A binder for this site on D-alanyl-D-alanine dipeptidase from Alcaligenaceae had to cover a largely nonpolar helical surface while accommodating a rim of charged side chains and exposed loop backbone. Burying nonpolar surface is generally favorable, but polar groups stripped of water need new partners.

Target sequence: MSSPLVVITEQTHGVKIELAYATENNFTGKLIYKHATCVLHQDAEVCLKKAVEHAKRAGLTIVIYDAYRPGKAQQKLWDFLPDDHYVTPPEKGSAHTRGVAIDLGLIDQHGNVLDMGTGFDDMTNLSHTDNADLPPHIVQNRAILLGIMLHAGFKEIKYEWWHYQLPNAFDYPLLDSDLVEVV

Starting binder sequence: MKSKEELERELERLEREYEEAVARGDEKEAAKRFRQAIFVLVEMVKQGDEDALDALLAAAKELQKNSRSQQ

Here is the predicted structure of the unmutated complex.
Amino acid sequence: MSSPLVVITEQTHGVKIELAYATENNFTGKLIYKHATCVLHQDAEVCLKKAVEHAKRAGLTIVIYDAYRPGKAQQKLWDFLPDDHYVTPPEKGSAHTRGVAIDLGLIDQHGNVLDMGTGFDDMTNLSHTDNADLPPHIVQNRAILLGIMLHAGFKEIKYEWWHYQLPNAFDYPLLDSDLVEVV
Amino acid sequence: MKSKEELERELERLEREYEEAVARGDEKEAAKRFRQAIFVLVEMVKQGDEDALDALLAAAKELQKNSRSQQ
């Protein structure tokens, strides 16, 4: 049975891939993915391609921190931090496990990651997308990402400046694929 | 939900207020108006405004021309 999931590579999509859960440098402190294999539902891939074209017009490169997250990985995150303010309960199912969410930032033409005020997975209020009290250059950088992703067909969420998903994310079924192998 | 015309008027007002604050050296007020203008631009992009997207991308491109030593 064919899967709606598509492998995303730096070469094929013109992105940088830095999957946090394929390293120990994430909020759990543990390796979650065996390999840095980036995967998206084909419908989200269409929108990602549009976002890449917008970024390219501005001399920017998209850096991907996470994308499809298997249910087993979602369970590991929940087991580490069982708090639905921070981690979607496995039984509800994350938009990441539906293949239609992506965590990302931007890299400028000099190779520098744009300063977003907090790092990926910083769970504080400073990471909230609509935070208006941040320094002007941070607000501008977040707005550049917002403009790129919203016009490409994604939707932001309130709590995480890095997280974007399809507007109808929860109409998509939870996917079960070994394309992303869990430790 | 504000109309496109309302957002455009609000953006023009914020830009004028920003310029006035800069001219008098009021850095806190200038920063406030700048942030407010940015959120208006984002709302315009949500409504499909191509010129608002172009403005954000142009700003990003300009920032990169002046960077390298600004890390």

The 71-residue minibinder met the site mainly through its second and third helices. Each variant carried one substitution and was compared with the parent sequence, the best design up to that point. All structures and binding outcomes here are computed predictions, not measurements.

## Leu63 to Ser

Changing Leu63 to Ser in the binder's third helix gave a predicted gain. Leucine had rested against target Gln140, whereas the serine formed a hydrogen bond with it. A small hydroxyl probably suited this amide better than a branched hydrocarbon did. Ser63 was carried forward.

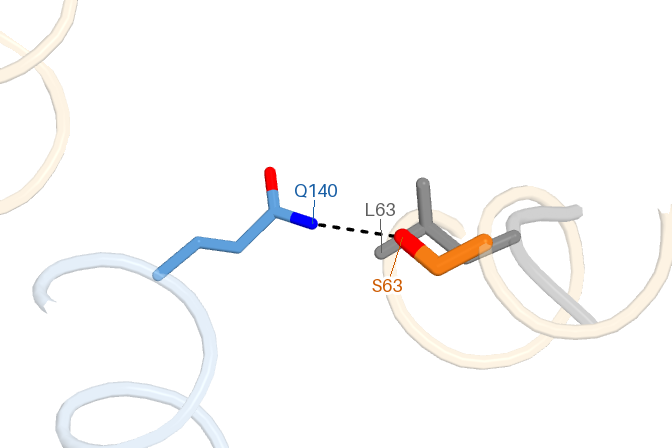
Leu63 to Ser beside target Gln140, with the old side chain in gray, the new one in orange and the target in blue. Only one of the repeated predictions is pictured each time, with dashes for its possible hydrogen bonds; only those that persist from model to model count as bonds in the text.

## Gln64 to Tyr

The variant with Gln64 to Tyr, also in the third helix, ranked far worse. Glutamine had hydrogen-bonded to the backbone of target Ala58 and Gln109, and its own backbone to target His110. Tyrosine lay against target Leu60 and Asp108 without these bonds. The binder also shifted, and its Arg35 lost a hydrogen bond to target Ala132. The bulky ring apparently could not take the amide's place among the loops.

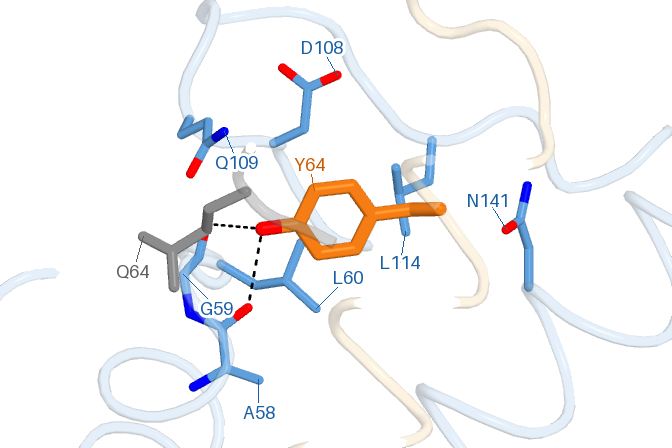
Gln64 to Tyr near target Ala58, Leu60, Asp108 and Gln109, with the old binder laid onto the new pose.

## Gln64 to Arg

Gln64 to Arg produced a large predicted loss. Arginine still bonded to the backbone of target Ala58 but gave up the contacts with Asp108, Gln109 and His110, and binder Ser63 lost its bond to target Gln140. Donating hydrogen bonds was evidently not enough, and the length and shape of the side chain probably mattered too.

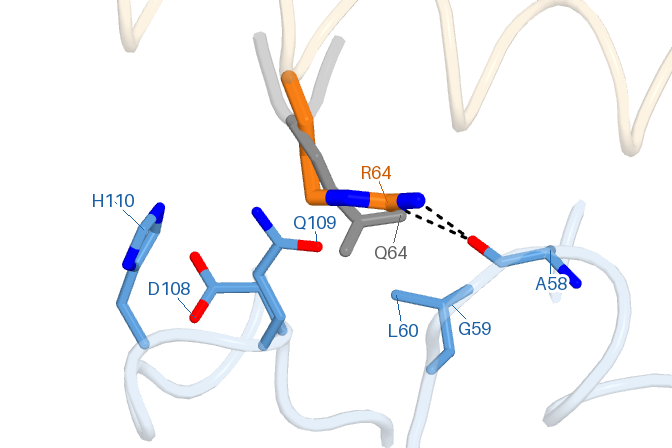
Gln64 to Arg near target Ala58, Asp108, Gln109 and His110.

## Gln64 to Thr

With Gln64 to Thr, the design ranked lower. The contact with target Asp108 and the backbone bond to His110 survived, but the bonds to target Ala58 and Gln109 did not. Threonine, though polar, was probably too short to bridge them.

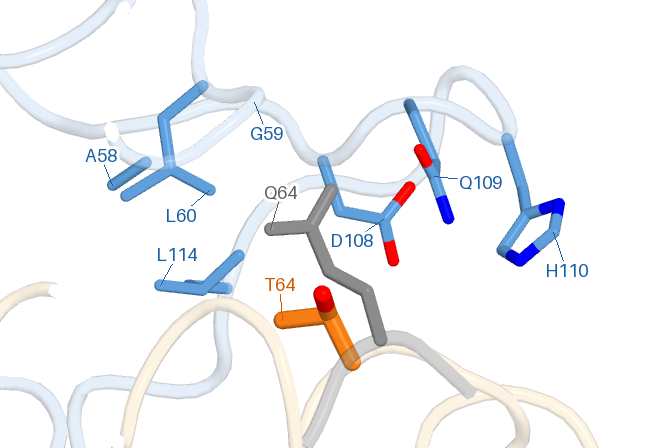
Gln64 to Thr among target Ala58, Asp108, Gln109 and His110.

## Ala60 to Phe

Ala60 to Phe, in the third helix, made a much poorer predicted binder. Alanine had touched target Ile144, and the ring additionally reached target Leu60 and Leu114. However, binder Leu56 lost contact with target Ala143, and binder Gln64 lost its bond to target Ala58 and its contact with Asp108. The ring seems to have acted as a wedge, gaining nonpolar contact at its neighbors' expense.

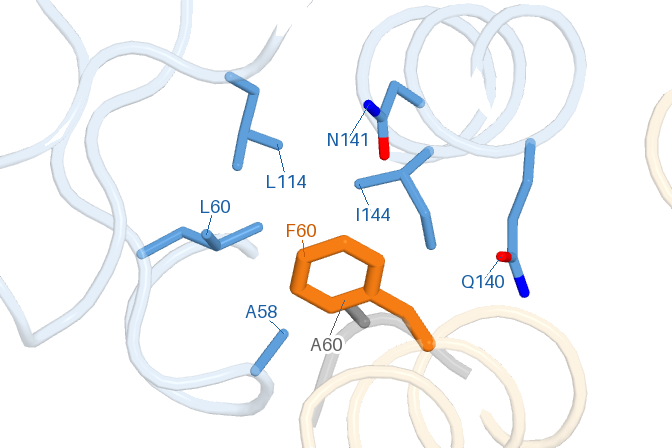
Ala60 to Phe near target Leu60, Leu114 and Ile144.

## Leu57 to Ala

After Leu57 to Ala in the third helix, the design was predicted to bind far more weakly. Alanine remained against target Arg57 and Ala58 but no longer reached Ile148. The binder moved, and its second helix lost contacts with target Ala132, Pro136 and Val139. Leucine's reach into the nonpolar surface probably helped to seat the whole binder.

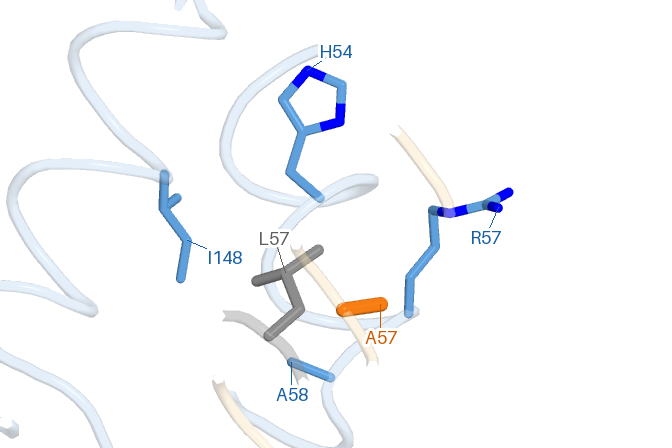
Leu57 to Ala beside target His54, Arg57, Ala58 and Ile148.

## Leu53 to Pro

Leu53 to Pro, a turn earlier in the same helix, ranked worse. Leucine had fitted against target His54, Gly147 and His151, while proline only grazed His151, and the binder changed position. Proline lacks a backbone NH, so helix distortion may have added to the cost of the lost packing.

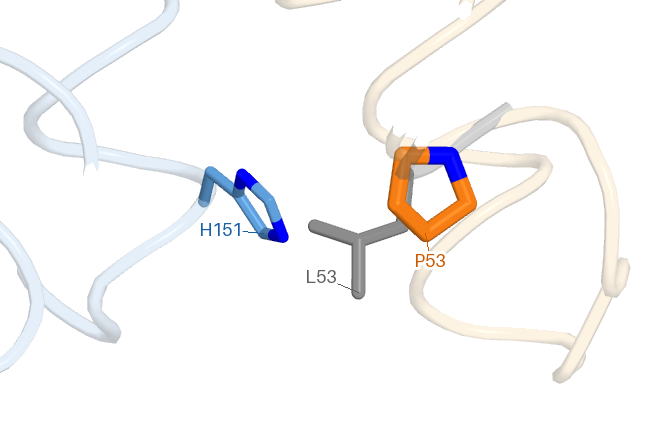
Leu53 to Pro near target His151, with the old binder laid onto the new pose.

## Gln64 to Gly

Gln64 to Gly brought a predicted loss. Of glutamine's contacts, only the bond from the binder's backbone to target His110 remained. Like threonine, glycine cost less than tyrosine or arginine, which suggested that losing the amide was harmful and that putting a larger group in its place was worse still.

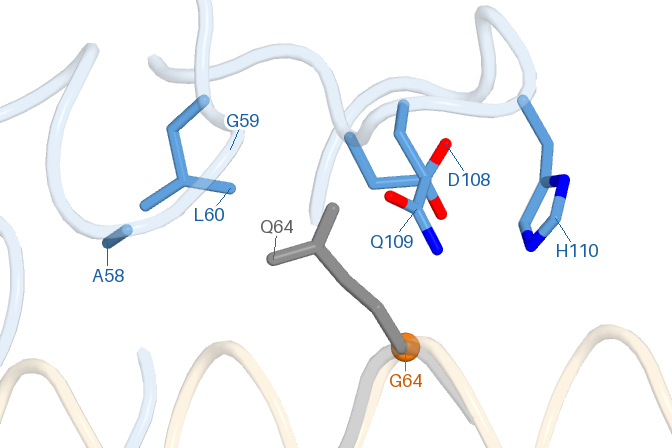
Gln64 to Gly near target Ala58, Gln109 and His110.

## Arg35 to Lys

In the second helix, Arg35 to Lys yielded a better predicted binder. Lysine preserved arginine's contacts with target Pro136 and Val139 and its hydrogen bond to the Ala132 backbone, and it also bonded to the backbone of Leu134. Its compact ammonium group probably fitted between the carbonyls of this target loop better than the flat guanidinium had. Lys35 joined Ser63 in the parent sequence.

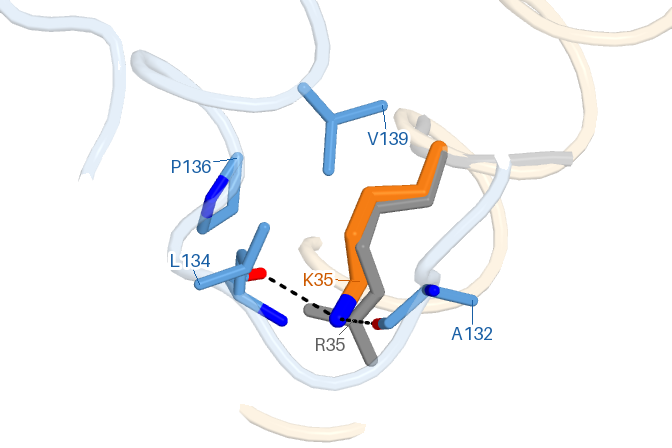
Arg35 to Lys beside target Ala132, Leu134, Pro136 and Val139.

## Ala58 to Gly

Changing the binder's own Ala58 to Gly left the ranking about the same. Neither residue made a lasting contact with the target from this third-helix position. Glycine tends to weaken helices, but no clear cost appeared, and the parent sequence kept alanine.

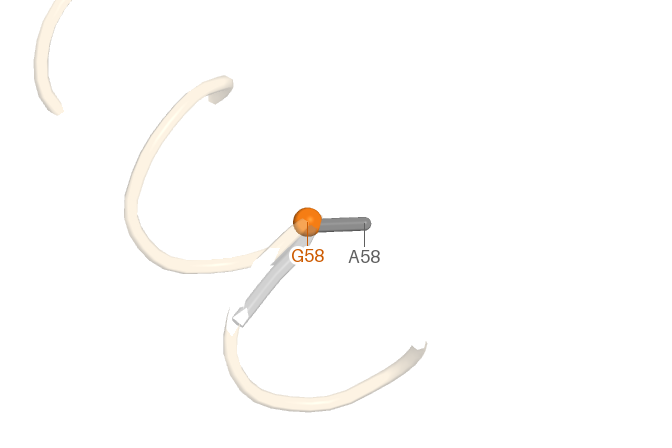
Binder Ala58 to Gly, with no target residue close enough to be drawn.

## Glu50 to Asp

Glu50 to Asp, early in the third helix, ranked about level with the parent sequence and was not adopted. The shorter side chain no longer lay against target His151 but still hydrogen-bonded to it. Either carboxylate apparently served, and the lost packing seemed to matter little.

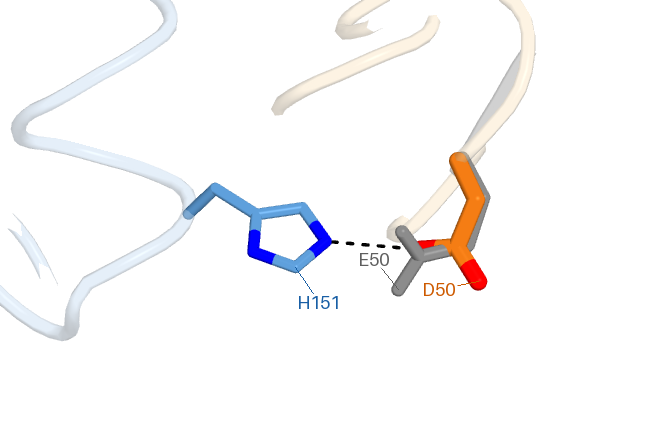
Glu50 to Asp beside target His151.

## Lys35 to Glu

The Lys35 to Glu variant ranked far lower. Glutamate touched only target Pro136, losing Val139 and the bonds to the backbone of Ala132 and Leu134. Binder Ala31, Phe34 and Ile38 also lost contacts, and new ones elsewhere did not compensate. Unlike lysine or arginine, a carboxylate cannot donate hydrogen bonds to carbonyl oxygens, which likely explained the loss.

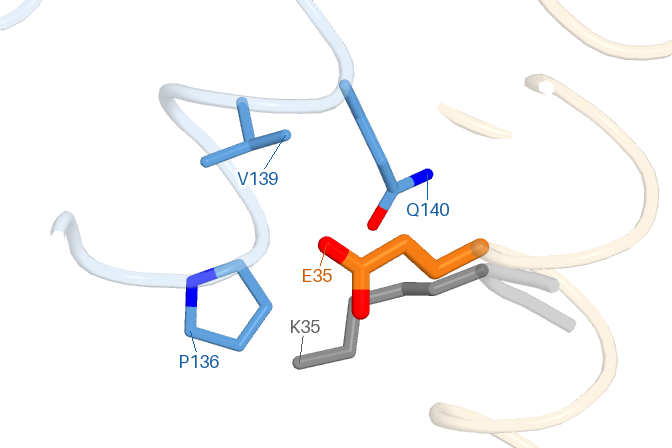
Lys35 to Glu near target Pro136, Val139 and Gln140, with the old binder laid onto the new pose.

## Lys28 to Glu

Lys28 to Glu made little difference to predicted binding and was not retained. This second-helix position had no persistent target contact with either residue. The same charge reversal had been costly at position 35, pointing to a local effect there rather than one of overall charge.

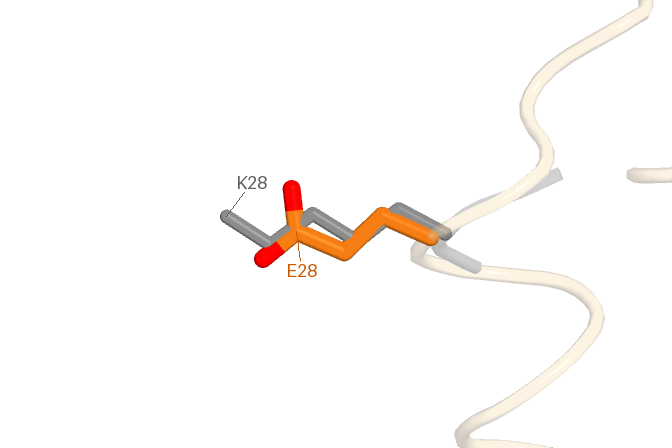
Lys28 to Glu, with no target residue near enough to be shown.

## Gln64 to Thr, with Lys35

Gln64 to Thr, now made in the parent sequence containing Lys35, again ranked worse. Threonine touched target Asp108 but lacked the bonds to Ala58 and Gln109, and this time the backbone bond to His110 was absent too. The preference for glutamine thus held in both backgrounds.

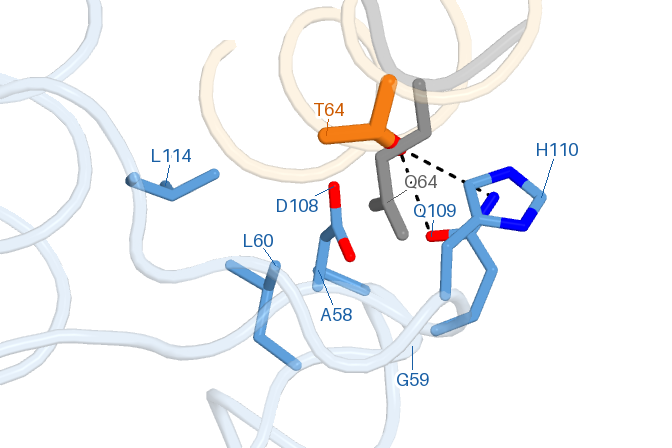
Gln64 to Thr near target Ala58, Asp108, Gln109 and His110.

## Leu57 to His

Leu57 to His gave a poorer predicted binder. Histidine touched target Ala58 but not Arg57 or Ile148. Binder Lys61 and Gln64 gained hydrogen bonds to the target backbone, while binder Lys46 lost contact with target Leu150. Both histidine and alanine had failed to reach Ile148, supporting the inference that this position needed a sizeable aliphatic side chain.

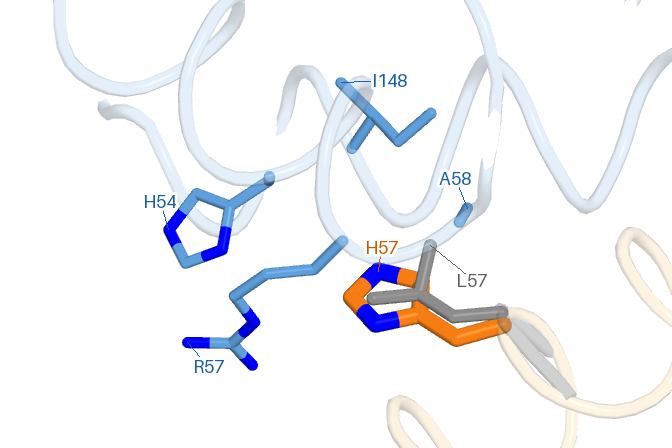
Leu57 to His beside target His54, Arg57, Ala58 and Ile148.

## Arg68 to His

The ranking was essentially unchanged by Arg68 to His, in the binder's C-terminal loop. Arginine had leaned against target His110, whereas histidine found no stable partner. That peripheral contact probably contributed little, and the parent sequence stayed as it was.

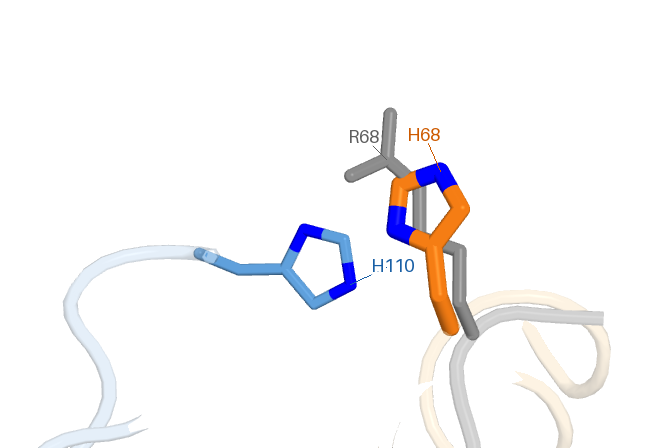
Arg68 to His near target His110.

## Ile38 to Glu

With Ile38 to Glu in the second helix, the design was predicted to bind more tightly. Isoleucine had touched target Val139 and Gln140, and glutamate kept only Gln140, while binder Val45 gained contact with target His151. A polar neighbor may have suited Gln140, but no new hydrogen bond appeared, and the contacts did not clearly explain the gain. Glu38 was kept.

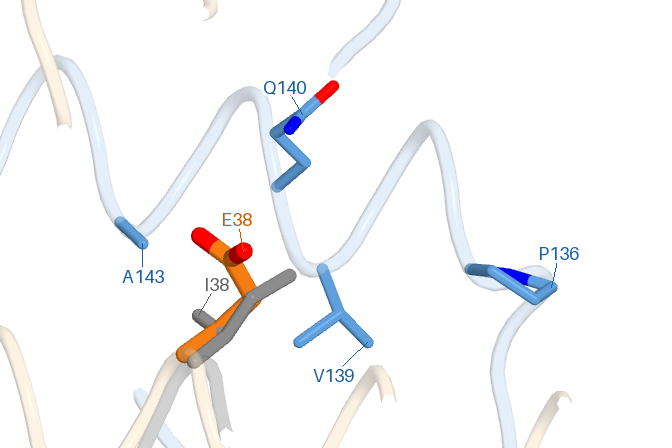
Ile38 to Glu near target Pro136, Val139, Gln140 and Ala143.

## The resulting design

The best design combined Leu63 to Ser, Arg35 to Lys and Ile38 to Glu. It ranked far better than the starting binder, and its interface was predicted with confidence.

Final binder sequence: MKSKEELERELERLEREYEEAVARGDEKEAAKRFKQAEFVLVEMVKQGDEDALDALLAAAKESQKNSRSQQ

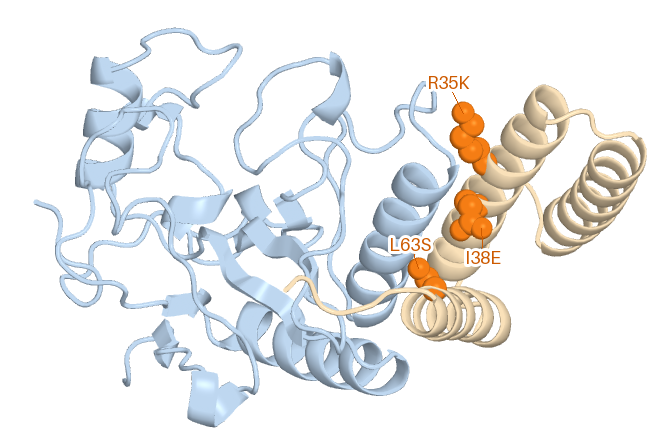
The final complex, with the target in pale blue, the binder in pale orange and the side chains that differ from the start as orange spheres.

## What the predictions favored

The predictions favored a nonpolar center flanked by hydrogen bonds to the target's backbone. On one side, binder position 35 needed a long hydrogen-bond donor, with lysine preferred, for target Ala132 and Leu134. On the other, Gln64 bridged target Ala58 and Gln109 and outranked every replacement tried. Between them, binder Leu53 covered target Gly147 and His151, Leu57 reached target Ile148, and the small Ala60 fitted against target Ile144. Binder Phe39 and Val42 added packing, and Lys46 and Asp54 formed salt bridges with target Glu156 and Arg57, respectively, although no variant tested these positions.

Near target Gln140, the polar Ser63 and Glu38 were preferred to the original aliphatic residues, though the serine's hydrogen bond was not evident in the final model. Substitutions at binder positions 28, 58 and 68, and a shorter acid at 50, made little difference. The predictions argued against an acid at 35, proline at 53, a small or polar residue at 57, a bulky ring at 60, and giving up the glutamine at 64.